# Tuning a nanobody against a Mycolicibacterium DUF4242 protein

The nanobody covers a largely hydrophobic face of β-strands, bordered by charged residues and a short helix, on a DUF4242 domain-containing protein from Mycolicibacterium.

Target sequence: MSNTALGDSCYLVEWYRREVTARPLDETVAKLDSAIEAMRAEGSAVRLLVALTARSDQVLYSVFAASSPDAVRQACERAGLPVERLTAGIEISHDMRAVSQ

Starting nanobody: QVQLQESGGGLEQPGGSLRLSCATSGVDFNAFMLGWYRQAPGKQRELVATFILQRIKIYADFVEGRFTISRDNAKNTVYLQMNGLRPEDTAVYYCHAATLDASGGDLDPYWGQGTQVTVSS

Computed backbone of the complex, before any changes:
Amino acid sequence: MSNTALGDSCYLVEWYRREVTARPLDETVAKLDSAIEAMRAEGSAVRLLVALTARSDQVLYSVFAASSPDAVRQACERAGLPVERLTAGIEISHDMRAVSQ
Amino acid sequence: QVQLQESGGGLEQPGGSLRLSCATSGVDFNAFMLGWYRQAPGKQRELVATFILQRIKIYADFVEGRFTISRDNAKNTVYLQMNGLRPEDTAVYYCHAATLDASGGDLDPYWGQGTQVTVSS
């Protein structure tokens, strides 16, 4: 059984500024994808796994897979979306899901 | 209709422990986020710990390994075990969920009313 599911590390980024959260999500994703593509061409491994808004809370959430938090910050900066909150995650193993009982 | 009810807060000494519980109803446990935020007086609400899509646990840096998020699917309850409590952990702790709306294009956030945690110096 594999004890790994996704890449090395995952990161949650939150944006609260209206300049970010009021924009159409598709436009924001396109900017992030362009920045990630450019970074991939330069040898940096960053992937956007999901991006979703909660408009009633004025927040945009994105989850990235990357080798370091600096790579995530770079992707966001290049996209014109400087990180507001960045928090490292830990991928959940099958054993950890069972422990929740 | 979604309901989130926190319990388990209280007064504790530094180095002590508390276990927060959040009983949920109407929340799909495949929610994008299910976890805990906190807000101290005069500060912005901040993430403490959350599940992302049941696949990722996120812990804020200030947790420093002291807190553990867990869930009991049979009871529809998410927990925050808080060990090694410090005075700076004093805050109202909110259960939080974010799930896709009916259109699938946005998240509907849900917040509990909060439970007070006070760590006296």

All structures and binding effects here are computed from modelled interfaces, not measured. Each step mutates the parent sequence, the best design so far. Residues are numbered sequentially along each chain, not by an antibody scheme.

## Step 1: Q54G and G105N

With Q54G and G105N, predicted affinity increases, and both enter the parent sequence. Each position only grazes the target, before and after, but binder Asp106 gains a salt bridge to target Arg55. The benefit may be indirect, through loop shape.

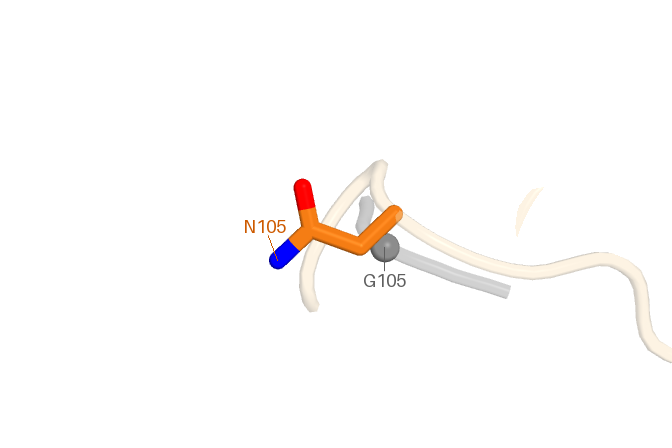
G105N, with no target residue near enough to draw; close-ups show old side chains gray, new ones orange and target residues blue. Dashes in these pictures mark polar contacts in a single prediction; the text counts only contacts that most of the models share.

## Step 2: F32Y and H96W

F32Y with H96W is predicted to impair binding severely. No reliable pose emerges. In the parent, CDR1's Phe32 rests against target Val50, Leu52, Tyr61 and Val63, while binder His96 skims target Tyr61. A buried hydroxyl or a bulky tryptophan may fit poorly here.

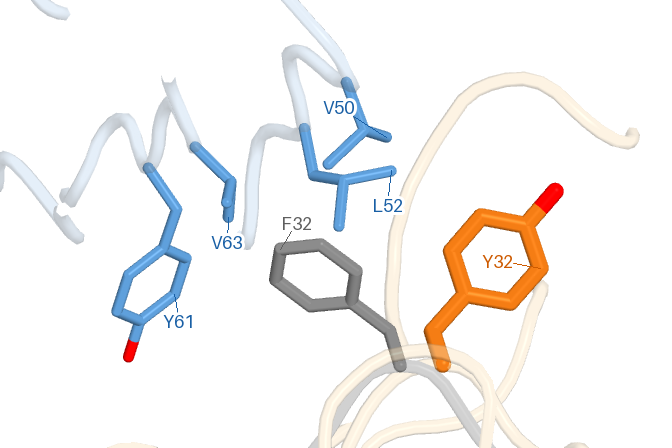
F32Y with target Val50, Leu52, Tyr61 and Val63.

## Step 3: M33L and K57I

M33L and K57I leave predicted binding about the same and are not kept. Binder residue 33 still meets target Tyr61. Binder residue 57 still contacts target Ile92 and bonds to Ile90 through backbone atoms, which isoleucine also supplies.

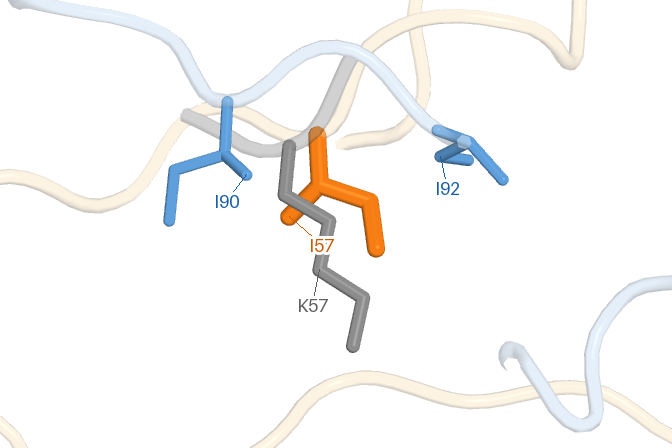
K57I with target Ile90 and Ile92.

## Step 4: K57I and P109T

Pairing K57I with P109T makes little difference to predicted affinity, so the parent stands. CDR3's Pro109 lies against target Ala54 and Asp57. Threonine gives up the Ala54 contact but hydrogen-bonds to target Ser56 and Asp57, perhaps an even trade.

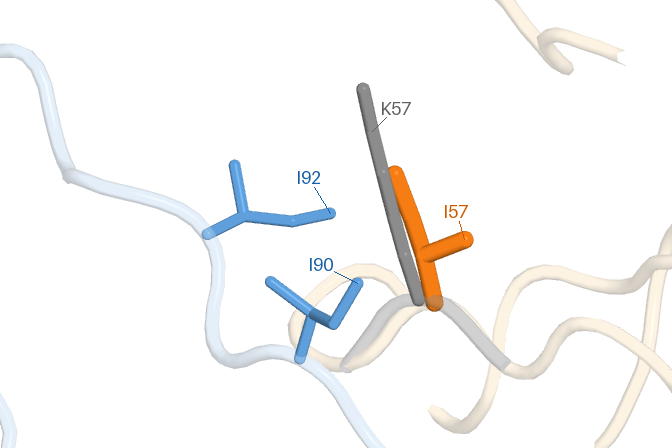
K57I beside target Ile90 and Ile92.

## Step 5: L53F and K57I

With L53F and K57I, the modelled interaction gets stronger, and both are carried forward. Binder Leu53 has no lasting contact, whereas the larger phenylalanine just reaches target Val50. Binder Ile57 preserves lysine's contacts, so the ring is the likelier contributor, though it is not tested alone.

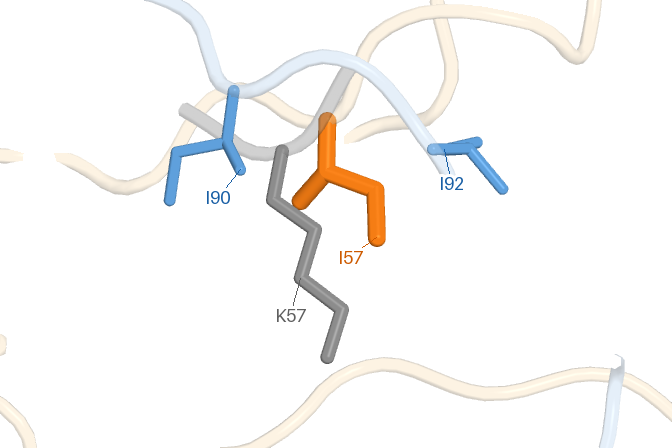
K57I next to target Ile90 and Ile92.

## Step 6: I56W and L107Y

I56W and L107Y make predicted binding far weaker. CDR3's Leu107 nestles among target Leu52, Thr53, Ala54 and Tyr61, with a backbone bond to Thr53. Tyrosine retains only the Leu52 contact, suggesting it is too large. Binder Trp56 keeps target Cys10 but exchanges Gly89 for Ile90 and Glu91.

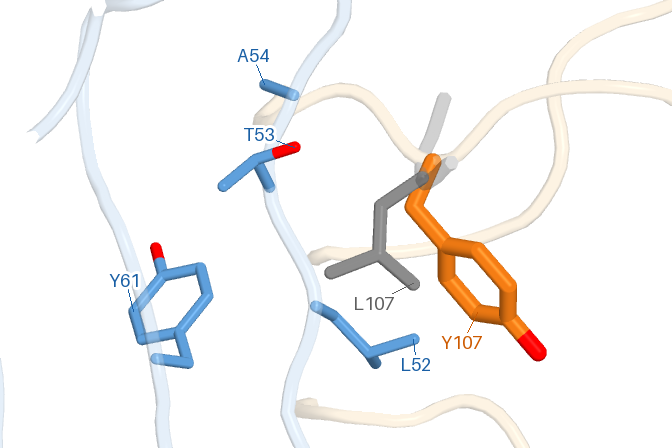
L107Y with target Leu52, Thr53, Ala54 and Tyr61.

## Step 7: F51Y and L107I

After F51Y and L107I, predicted affinity decreases sharply. Binder residue 51 still touches target Ile92, and binder Ile107 loses only its packing against target Thr53, keeping the backbone bond. These small contact changes do not explain so large a drop.

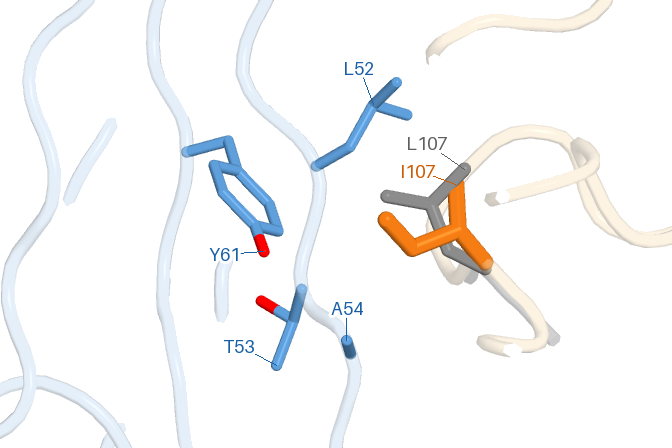
L107I with target Leu52, Thr53, Ala54 and Tyr61.

## Step 8: R55V and I56M

The R55V and I56M variant is less likely to bind, by the model. Binder residue 55 loses its backbone bond to target Ile92, and binder Met56 keeps target Cys10 but loses Gly89. The β-branched isoleucine may help hold CDR2 against the target strand.

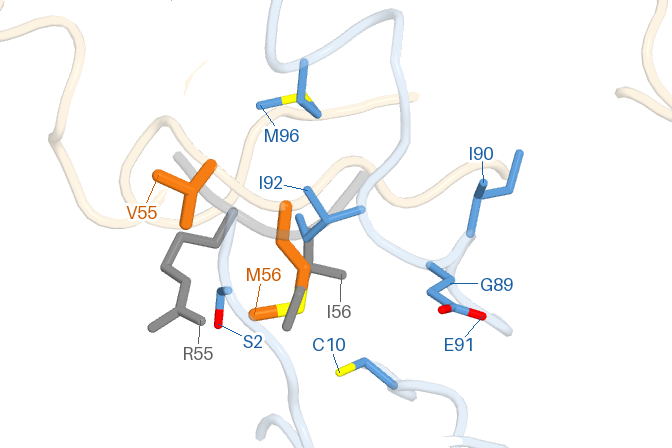
I56M and R55V with target Ser2, Cys10, Gly89, Ile90, Glu91, Ile92 and Met96.

## Step 9: M33Y and N105F

M33Y and N105F greatly weaken the modelled interaction, leaving the nanobody's placement uncertain. In the parent, binder Met33 leans on target Tyr61, and binder Asn105 brushes target Leu25 and Leu52. Either site may lack room for a ring.

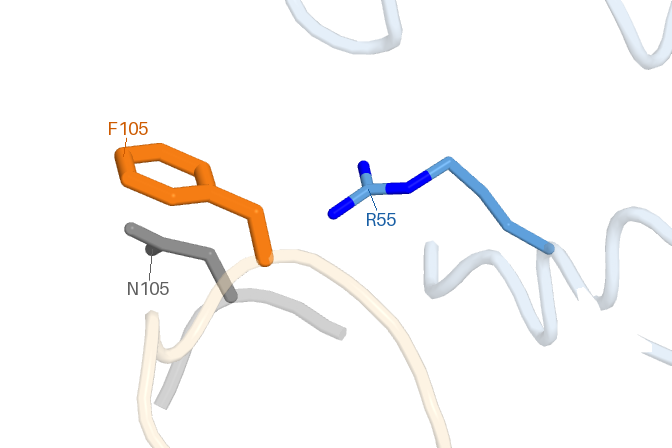
N105F, overlaid on the parent's pose, with target Arg55.

## Step 10: D106E and P109T

With D106E and P109T, predicted binding is much weaker. Binder Glu106 keeps the salt bridge to target Arg55 but no longer packs against it. Binder Thr109 touches target Ala54 and Tyr61 and bonds to Asp57. Since P109T is tolerated in step 4, glutamate's extra length is the likelier problem.

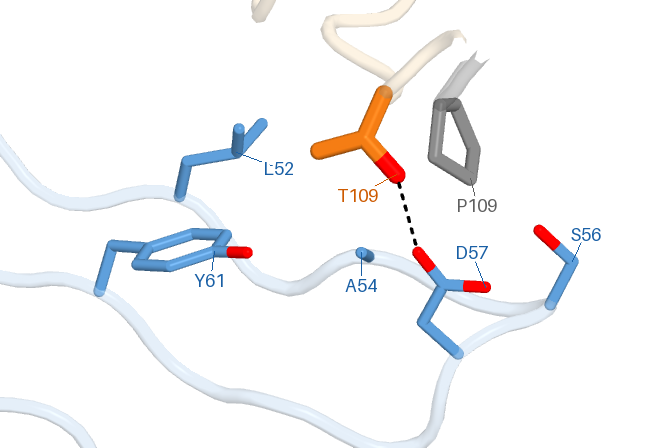
P109T with target Leu52, Ala54, Ser56, Asp57 and Tyr61.

## Step 11: I58V and L107P

I58V and L107P make the nanobody far less likely to bind, by the model, and yield no dependable pose. Proline lacks an amide hydrogen and could disrupt binder Leu107's backbone pairing with target Thr53. Valine also shortens binder residue 58, which normally contacts target Leu12 and Thr87.

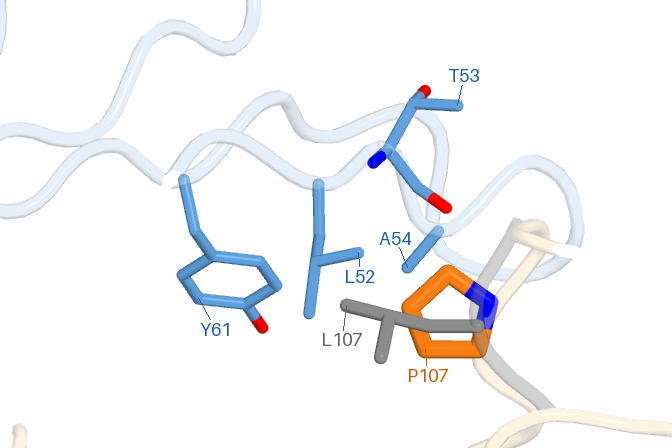
L107P with target Leu52, Thr53, Ala54 and Tyr61.

## Step 12: D106T and P109R

D106T plus P109R is predicted to impair binding greatly. Binder Arg109 gains a salt bridge to target Asp57, but binder Trp111 loses its hold on that residue, and uncharged Thr106 forfeits the bridge to target Arg55. The new charge pair apparently cannot repay these losses.

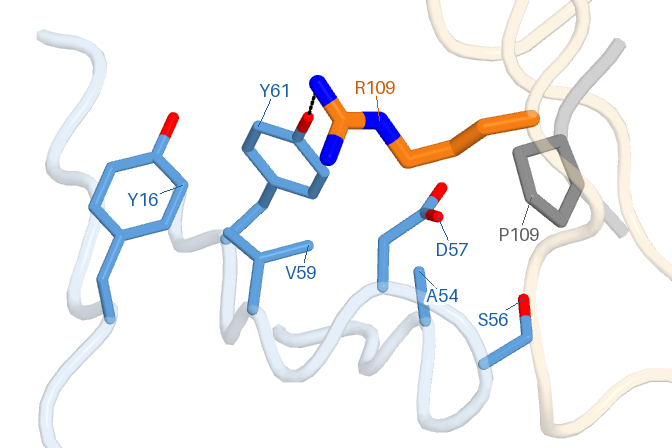
P109R with target Tyr16, Ala54, Ser56, Asp57, Val59 and Tyr61.

## Step 13: R55V and I58A

R55V and I58A are predicted to improve binding, and both join the parent sequence. Unlike in step 8, binder Val55 keeps the backbone bond to target Ile92. Binder Ala58 gives up packing against target Leu12 and Thr87, while binder Leu47 and Phe53 settle onto target Thr87 and Val50, respectively. Smaller side chains may let other residues seat better.

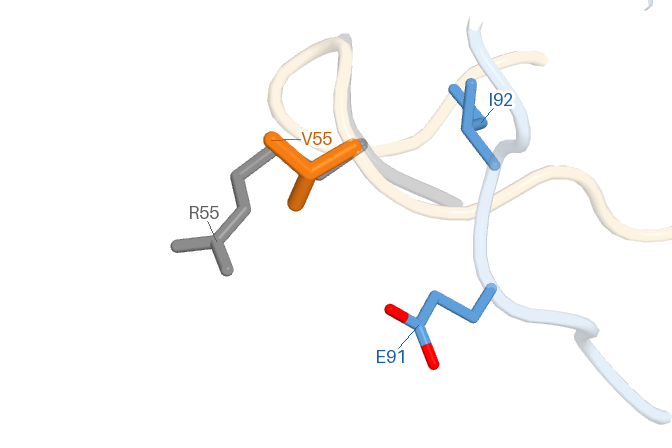
R55V with target Glu91 and Ile92.

## Step 14: V55A and I57A

With V55A and I57A, predicted affinity is essentially unchanged, and the parent stays. The backbone bonds to target Ile92 and Ile90 survive, suggesting that these binder positions work mainly through their main chain.

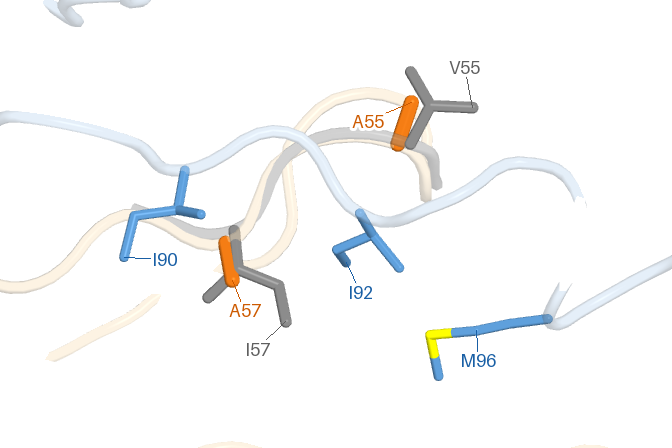
I57A and V55A with target Ile90, Ile92 and Met96.

## Step 15: M33L and V55R

M33L and V55R leave the modelled interaction about as strong, and neither is adopted. Binder residues 33 and 55 keep their respective contacts with target Tyr61 and Ile92. That arginine returns harmlessly hints, without proof, that I58A matters more in step 13.

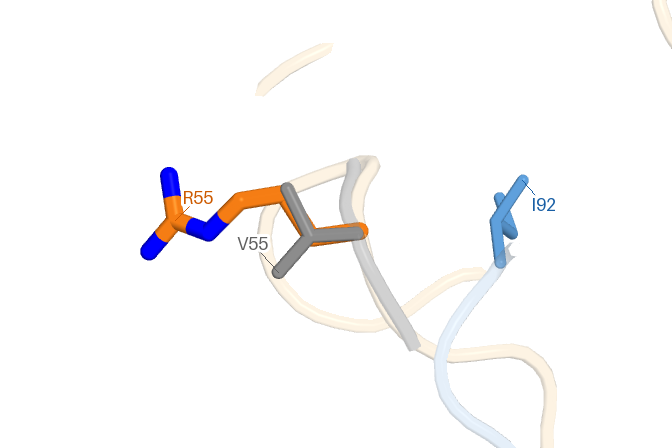
V55R with target Ile92.

## Step 16: I52H and I57R

Under I52H and I57R, predicted affinity decreases steeply, with no trustworthy pose. Binder Ile52 normally sits against target Leu12, a hydrophobic contact that polar histidine may spoil. Binder position 57 accepts lysine, isoleucine and alanine, making arginine the less likely cause.

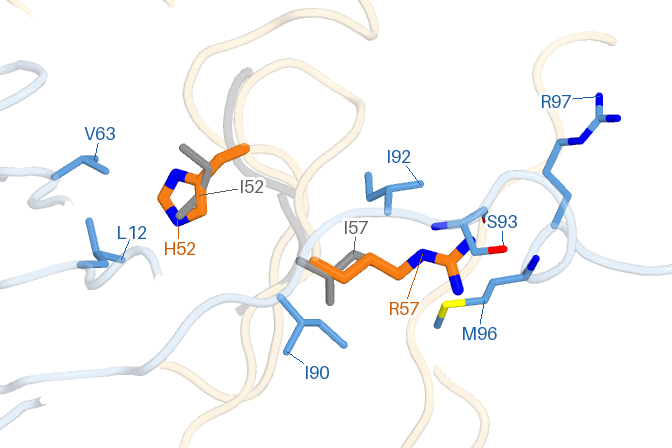
I57R and I52H, overlaid on the parent's pose, with target Leu12, Val63, Ile90, Ile92, Ser93, Met96 and Arg97.

## Step 17: I56L and P109A

With I56L and P109A, the modelled interaction gets much weaker. The pose moves: binder Leu56 leaves target Cys10 and Gly89 for Met1, Ile90 and Ile92, and binder Val55 loses its backbone bond. Binder Ala109 no longer reaches target Ala54. CDR2 appears to slip along the strand, though either mutation could be responsible.

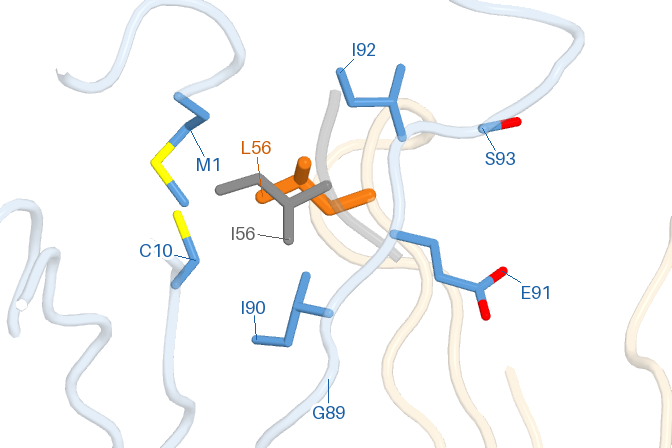
I56L with target Met1, Cys10, Gly89, Ile90, Glu91, Ile92 and Ser93.

## The resulting design

The best design comes from step 13 and carries L53F, Q54G, R55V, K57I, I58A and G105N. Its predicted binding is far stronger than the starting nanobody's, and its interface is modelled with confidence.

Final sequence: QVQLQESGGGLEQPGGSLRLSCATSGVDFNAFMLGWYRQAPGKQRELVATFIFGVIIAYADFVEGRFTISRDNAKNTVYLQMNGLRPEDTAVYYCHAATLDASGNDLDPYWGQGTQVTVSS

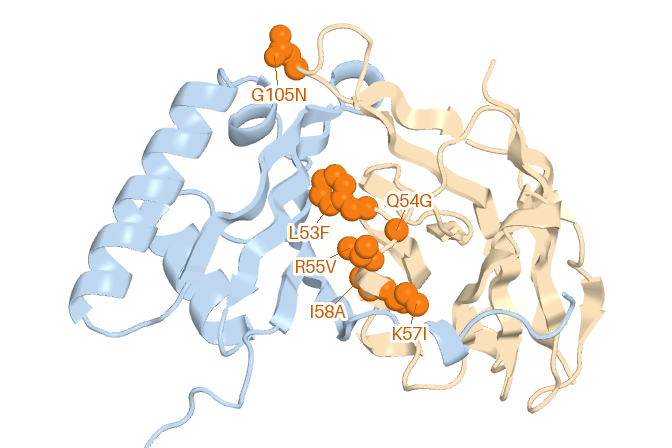
The final complex, with the target pale blue, the binder pale orange and mutated side chains as orange spheres.

## What this target wants from a binder

The predictions favor closely fitted hydrophobic side chains at the center: binder Phe32, Leu107 and methionine or leucine at 33 around target Tyr61, and binder Ile52 against target Leu12.

Along the target's Gly89 to Ile92 stretch, they favor backbone pairing through binder positions 55 and 57, whose side chains can vary, with isoleucine between them at 56. Nearby, binder Phe53, Gly54 and Ala58 each accompany predicted gains.

At the rim, they favor polar partners: binder Asp106 for target Arg55, binder Trp111 for target Asp57, binder Tyr37 for target Glu14 and Tyr61, and binder Gln44 for target Arg85. Proline or threonine suits binder position 109.

Because the mutations come in pairs, individual blame remains an inference. Still, the predictions argue against replacing binder Ile56, Asp106 or Leu107, even with close relatives, and against adding bulk or polarity to the hydrophobic center.